The target was a DUF2087 domain-containing protein from Bacillales, with the sequence: MKSSTNEAYKASVINNFMTREGRLRHIPAQYKKKLVILEHLVEQLEEGRVYPEKEINAYIQTYHEDFATIRREFIIHEYMSRDREMYVRNPRERWTKWEEV

The starting nanobody, numbered sequentially along its chain like the target, was: QVQLQESGGGLVQPGGSLRLSCAASGFLSDDDPMSWVRQAPGEGREWVSVISGDGDTTYYVDSVKGRFTIARDNVKNTLYLLMDSLKSDDTAVYYCAKEKLLSDGKSIRYWGQGTQVTVSS

All structures and effects on binding described here were computed, and are plausible estimates rather than measurements.

The first candidate carried L101E and G105D in CDR3. Binder L101 had rested against target L45, Y51, E55 and Y59, with a backbone hydrogen bond to E55, while G105 only grazed target Y59. The pair came out far behind the starting design in the prediction. No reliable pose emerged, possibly because a carboxylate was ill suited to a partly hydrophobic site beside the acidic E55, although G105D may also have contributed.

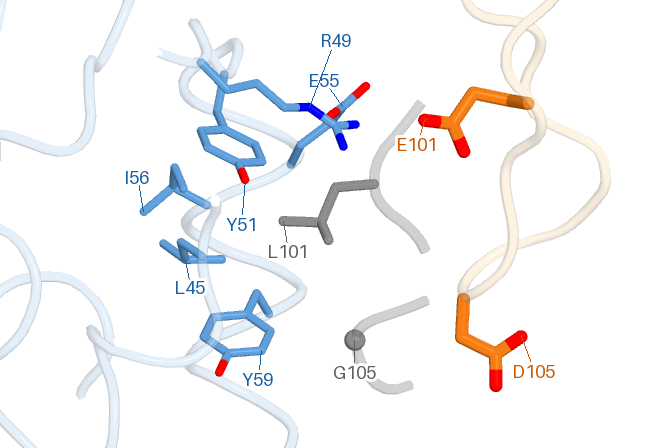
L101E and G105D overlaid on the earlier pose near target L45, Y51, E55 and Y59, with old side chains gray, new ones orange and target residues blue. Throughout, dashed lines are the polar contacts of just the one model drawn; some don't hold up in repeat predictions, and the text doesn't count them.

The next candidate combined T57V in CDR2 with S107R in CDR3. Binder T57 had lain against target R84 and M86 and hydrogen-bonded to E85, and S107 had hydrogen-bonded to target R49. These mutations were predicted to destabilize the complex severely, and the binder could not be placed with confidence. Valine lacks the threonine hydroxyl and arginine would bring positive charge toward R49, so either could have been responsible.

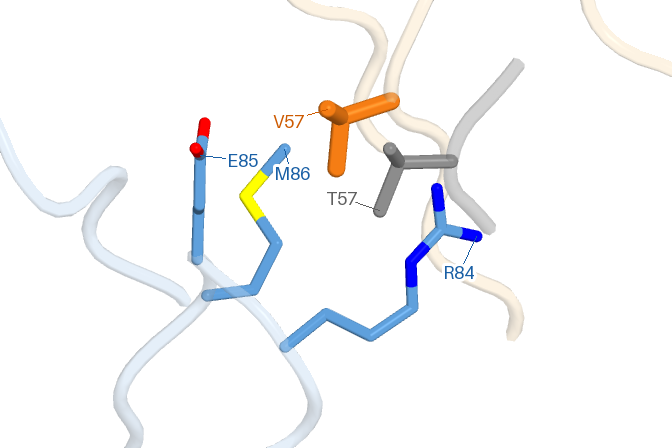
T57V beside target R84, E85 and M86.

P33T in CDR1 was tested with K100R in CDR3. The proline had contacted target P52, whereas the lysine scarcely reached target R49 and E55. This candidate came out ahead in the prediction and became the incumbent. T33 kept the P52 contact and added a hydrogen bond to E55, while R100 made no lasting contact. Binder E99 gained a salt bridge to target R49, and L101 exchanged target Y51 and Y59 for A58. The new polar contacts were a plausible source of the gain, but neither mutation was tested alone.

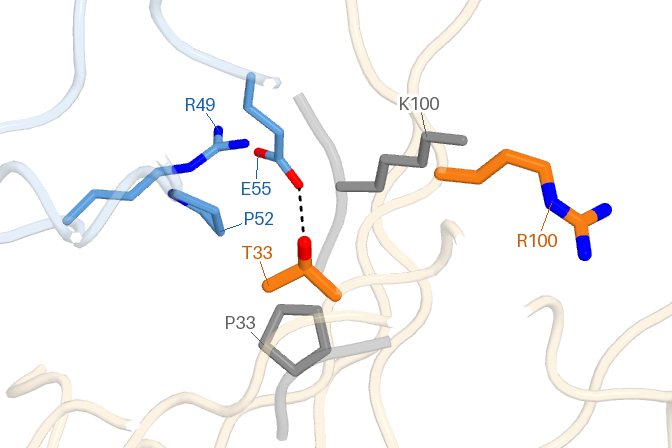
P33T and K100R with target R49, P52 and E55.

On this background, Y59F in CDR2 was paired with D104P in CDR3. Binder Y59 had covered target V50, M86 and V88, and D104 had brushed target T62. The prediction put the candidate far behind the incumbent. The pose shifted: F59 no longer reached V88, P104 met target G22, T62 and Y63, and binder W47 and V50 both lost contact with target V50. New interactions, including a salt bridge from binder D54 to target K54, apparently could not offset the disturbed hydrophobic packing.

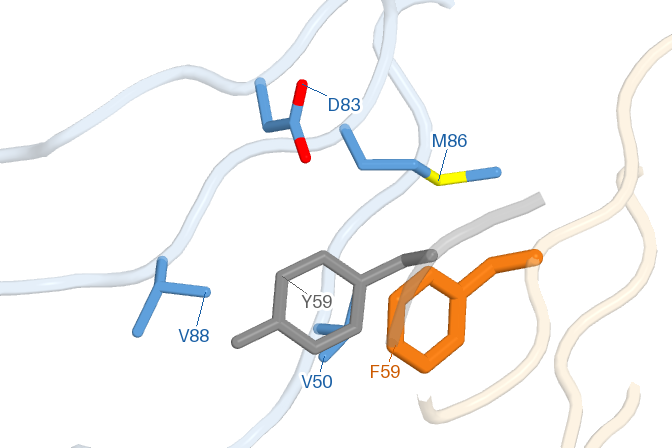
Binder Y59F with target V50, D83, M86 and V88.

The single mutation T33N replaced the CDR1 threonine that touched target P52 and hydrogen-bonded to E55. It was predicted to destabilize the complex. Asparagine preserved both interactions, so the contacts did not explain the loss.

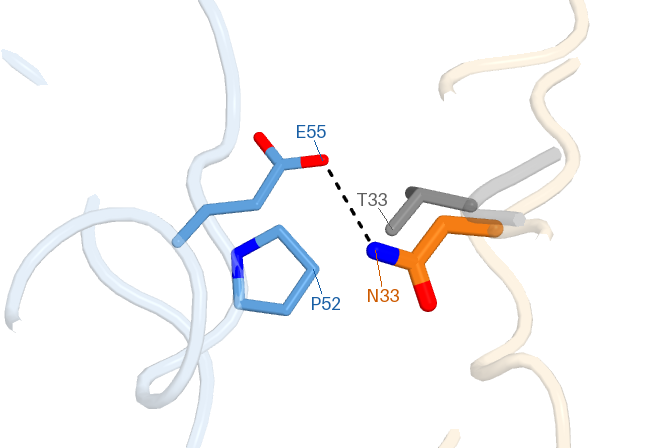
T33N next to target P52 and E55.

Y59I, also made alone, put a branched aliphatic side chain where the binder's tyrosine had met target V50, M86 and V88. A large destabilization was predicted, with no dependable pose. Hydrophobicity by itself thus seemed insufficient here, and the reach, flat ring or hydroxyl of tyrosine probably mattered.

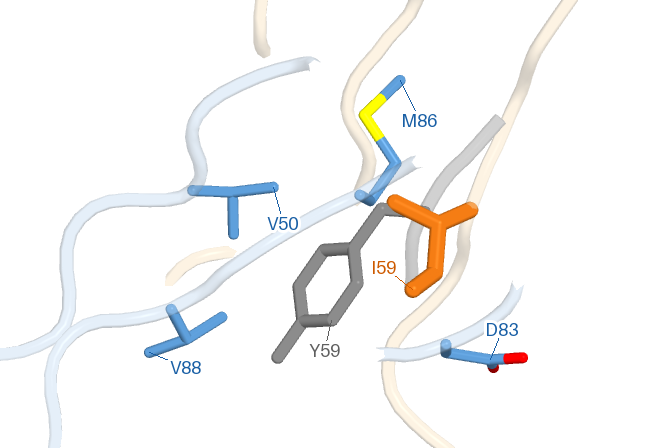
Binder Y59I with target V50, D83, M86 and V88.

Two CDR2 mutations, S52R and Y59M, followed. Binder S52 had only skimmed target M86, at the edge of the patch occupied by binder Y59. The candidate fell far behind in the prediction and had no well-defined binding mode. Flexible methionine may have been a poor substitute for the ring, or arginine may have crowded the space near M86.

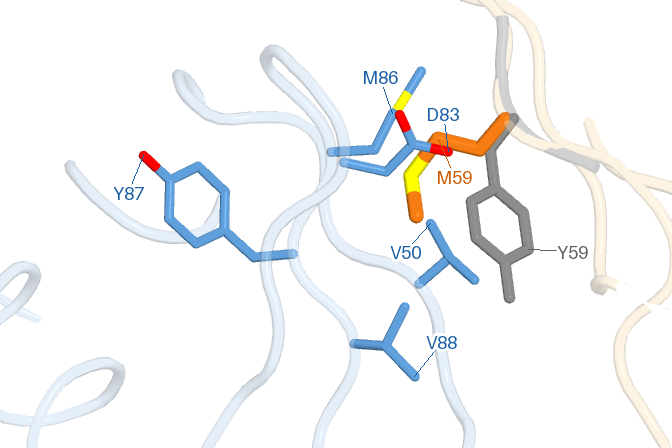
Binder Y59M overlaid on the earlier pose near target V50, M86 and V88.

V50D changed the binder's CDR2 valine, which had sat against target V50 and M86. This mutation was predicted to destabilize the complex greatly. No trustworthy pose was obtained, and the likely cause was the cost of stripping water from a charged group pressed against nonpolar side chains.

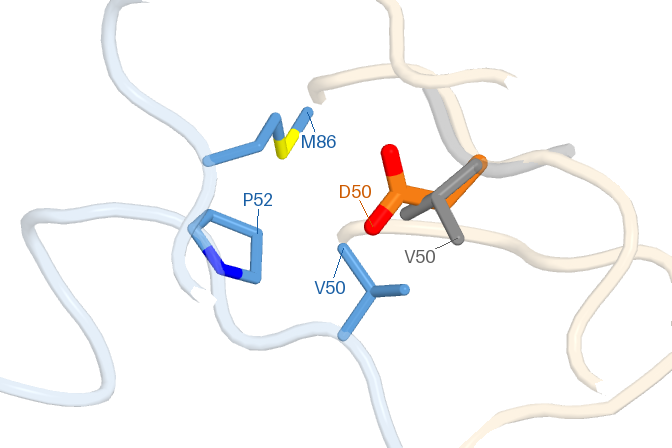
Binder V50D overlaid on the earlier pose near target V50, P52 and M86.

T33F and S107D together replaced the binder hydroxyls that had hydrogen-bonded to target E55 and R49, respectively. The candidate came out behind the incumbent in the prediction. F33 lay against target P52 and E55 without the hydrogen bond, while D107 formed a salt bridge with R49 but also approached the like-charged target E46. Binder L101 traded target A58 for Y51. The lost hydrogen bond, the larger ring or the charge repulsion could each have outweighed the new salt bridge.

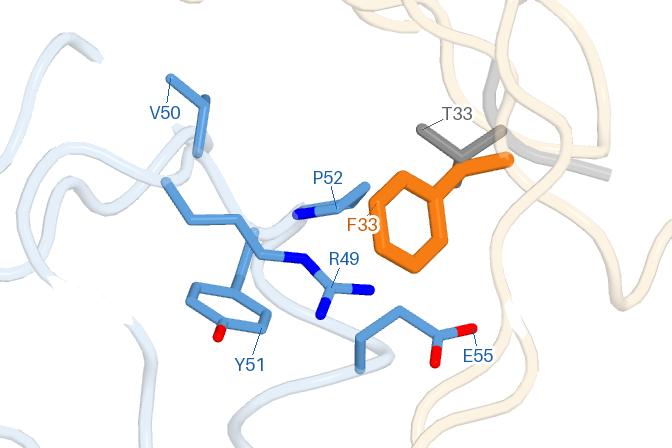
T33F among target R49, Y51, P52 and E55.

Another candidate introduced L28I in CDR1 and R109I in CDR3. Binder L28 had no persistent target contact, while R109 had formed a salt bridge with target E46 close to the positive charge of target R49. The prediction was essentially unchanged, and the incumbent was retained. I28 remained uninvolved, I109 leaned on R49, and framework W47 of the binder touched E46 in place of target G48. Removing an attraction and a repulsion together may have left the balance about even.

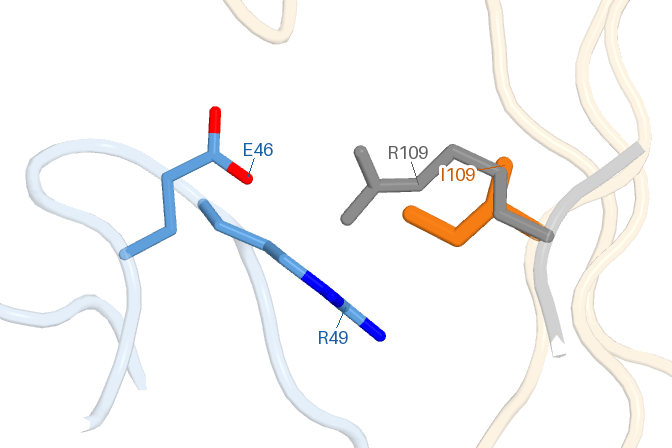
R109I with target E46 and R49.

E99T removed the CDR3 carboxylate that had been paired with target R49. The candidate came out level in the prediction and was not carried forward. T99 contacted target E55 and binder R109 settled against R49, while the salt bridge from binder R45 to target E46 disappeared. These charge pairs appeared to contribute little on balance, or to be readily compensated.

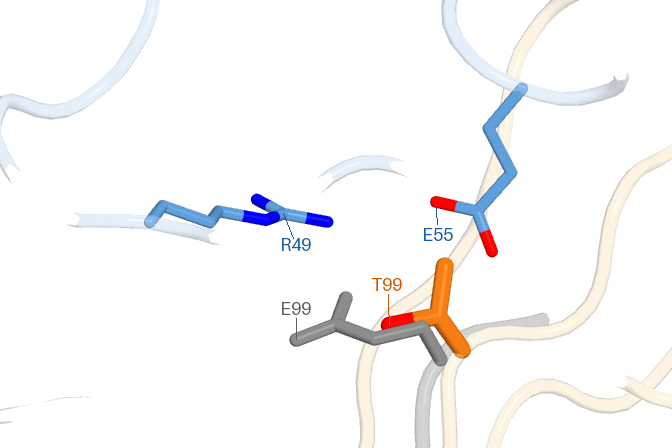
E99T with target R49 and E55.

E99W was then combined with L101M, altering both that salt bridge to target R49 and the leucine that lay against target E55 and A58. The complex was predicted to be much less stable, and the binder's position was uncertain. Since threonine had been tolerated at position 99, loss of the charge was an unlikely explanation. The bulk of tryptophan, the replacement of the leucine, or both were more probable causes.

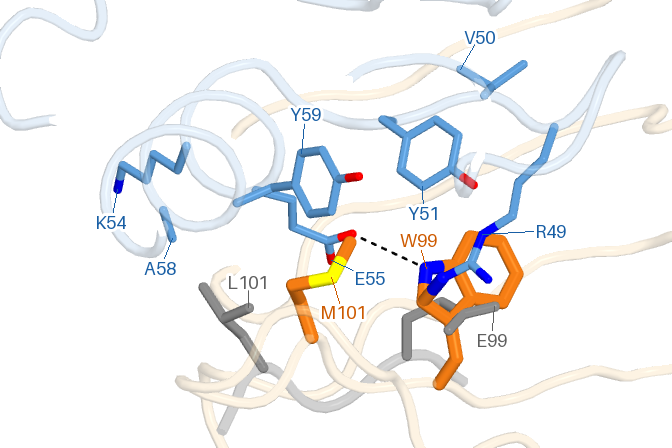
E99W and L101M near target R49, Y51, E55, A58 and Y59.

T33N was tried again, now with S107F. Binder T33 had engaged target P52 and E55, and S107 had hydrogen-bonded to target R49. In the prediction, the pair finished behind the incumbent. N33 kept the threonine's contacts, and F107 reached target L45, Y51, E55 and Y59, but binder V50 lost target M86 and binder Y59 lost target V88. The new aromatic packing may have come at the expense of CDR2, although T33N had been unfavorable by itself and the effect of S107F remained unclear.

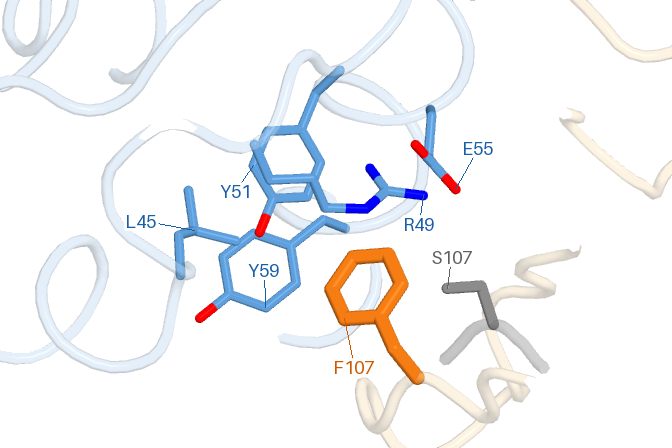
S107F among target L45, R49, Y51, E55 and Y59.

T33I and S52F placed larger nonpolar residues in CDR1 and CDR2, where the threonine had contacted target P52 and E55 and the serine had lightly touched target M86. The predicted result was a severe destabilization, without a credible pose. Isoleucine could not supply the hydrogen bond to E55, and phenylalanine may not have fitted in the space left by serine, but these effects could not be separated.

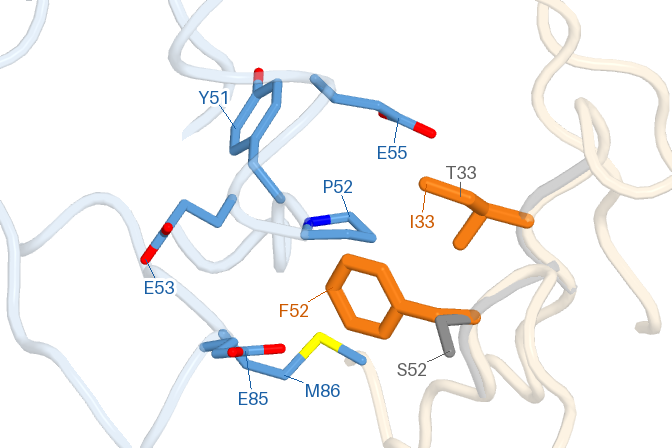
T33I and S52F overlaid on the earlier pose near target P52, E55, E85 and M86.

The following candidate carried Y59T and E99H, replacing the binder's ring on target V50, M86 and V88 and its glutamate opposite target R49. It came out far behind in the prediction, and no consistent docking was found. Threonine was probably too short to span the hydrophobic patch, in keeping with the earlier replacements of this tyrosine, though a contribution from histidine could not be excluded.

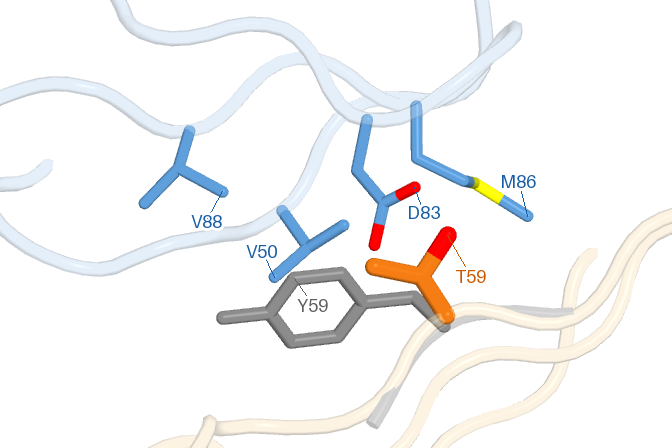
Binder Y59T overlaid on the earlier pose near target V50, M86 and V88.

S107P exchanged the CDR3 serine that hydrogen-bonded to target R49 for proline. The mutation was predicted to destabilize the complex. P107 made only marginal contact with R49, and binder L101 lost target A58, suggesting that proline removed a useful polar group and perhaps constrained the loop unfavorably.

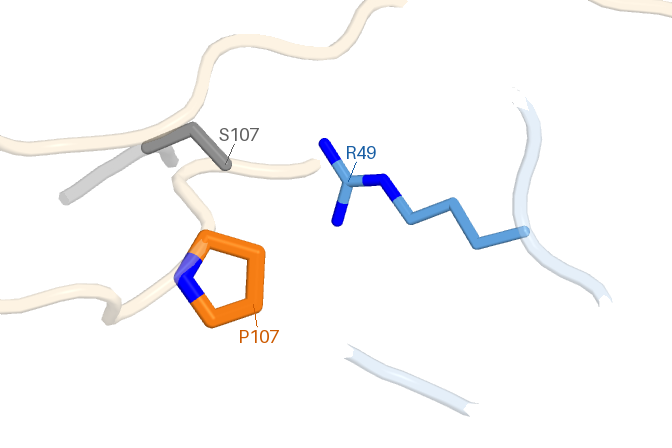
S107P beside target R49, with the earlier binder overlaid on the new pose.

T33V was next paired with Y59A. The binder's threonine had touched target P52 and hydrogen-bonded to E55, and its tyrosine had spanned target V50, M86 and V88. The prediction left this candidate far behind, with its orientation unresolved. Truncating the tyrosine would have uncovered much of that patch, which seemed the likelier cause, although valine also lacked the hydroxyl for E55.

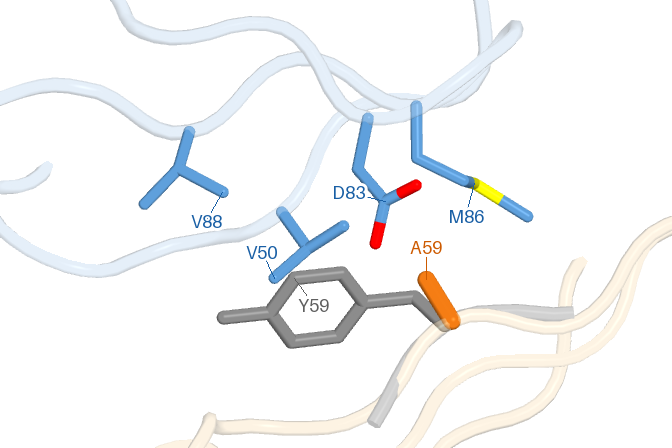
Binder Y59A overlaid on the earlier pose near target V50, M86 and V88.

D104R and G105W changed adjacent CDR3 residues. Binder D104 had made only glancing contact with target T62, as had G105 with target A58, Y59 and T62. The mutations were predicted to stabilize the complex, and the candidate became the incumbent. R104 hydrogen-bonded to the backbone of target E21, G22 and T62, lay along target G22, Y59, T62 and Y63, and used its own backbone to bond to target Q44. W105 rested on T62. Binder L101 regained target Y51 and its backbone bond to E55 while leaving A58, and binder E99 lost its salt bridge and came near target E46. The gain probably reflected a broader interface, with the long arginine reaching backbone oxygens, but the share due to each mutation was unknown.

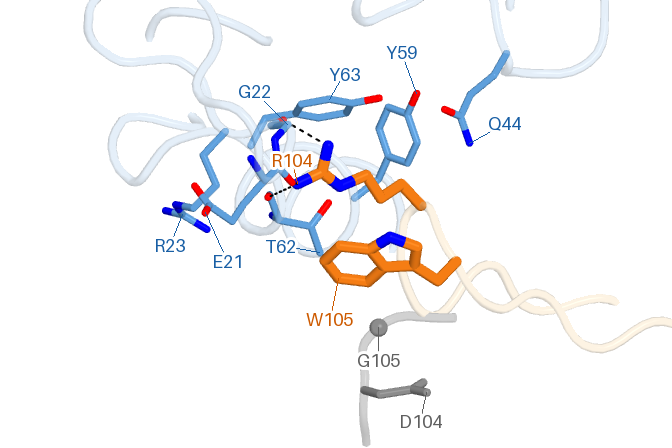
D104R and G105W near target E21, G22, Q44, Y59, T62 and Y63, with the earlier binder overlaid on the new pose.

S107D was made alone on this incumbent, in which the serine had only slight contact with target R49. It came out ahead in the prediction and was kept. D107 formed a salt bridge with R49, and binder E99 no longer sat close to target E46, so better charge matching was the likely reason. This pointed to T33F as the liability in the earlier pairing with S107D, although CDR3 had since changed.

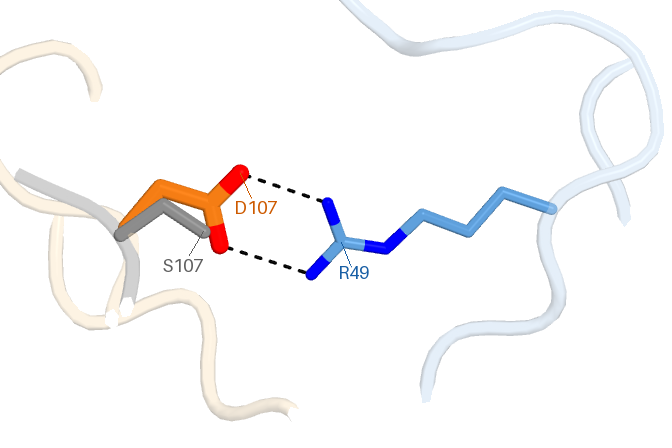
S107D beside target R49.

The best design overall carried P33T, K100R, D104R, G105W and S107D. It came out far ahead of the starting nanobody in the prediction, with a confidently modelled interface, and its sequence was: QVQLQESGGGLVQPGGSLRLSCAASGFLSDDDTMSWVRQAPGEGREWVSVISGDGDTTYYVDSVKGRFTIARDNVKNTLYLLMDSLKSDDTAVYYCAKERLLSRWKDIRYWGQGTQVTVSS

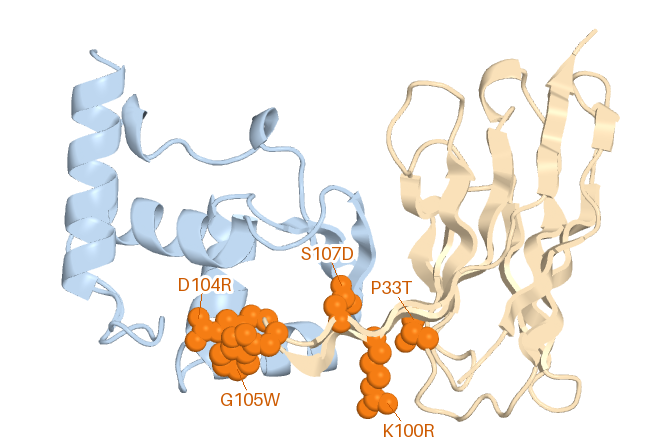
The whole final complex, with the target pale blue, the binder pale orange and side chains that differ from the start shown as orange spheres.

Taken together, the predictions favored a binder that covered the target's hydrophobic strand residues V50, M86 and V88 with a valine at position 50 and a tyrosine at position 59, supported by framework W47. Every candidate lacking that tyrosine fell far behind, although only Y59I isolated the position. Nearby, the favored design kept a small serine at 52, a threonine at 57 hydrogen-bonded to target E85, and a threonine at 33 against target P52, whose bond to target E55 did not persist in the final model.

In CDR3, the predictions favored leucine at 101 against target Y51, E55 and Y59, arginine and tryptophan at 104 and 105 around target T62, and aspartate at 107 opposite target R49. The salt bridges made by binder E99 and R109 appeared more dispensable. The predictions argued against a negative charge at binder position 50, asparagine at 33 and proline at 107. With less certainty, because the mutations came in pairs, they also disfavored an acid at 101 and bulky side chains at 33, 52 or 99.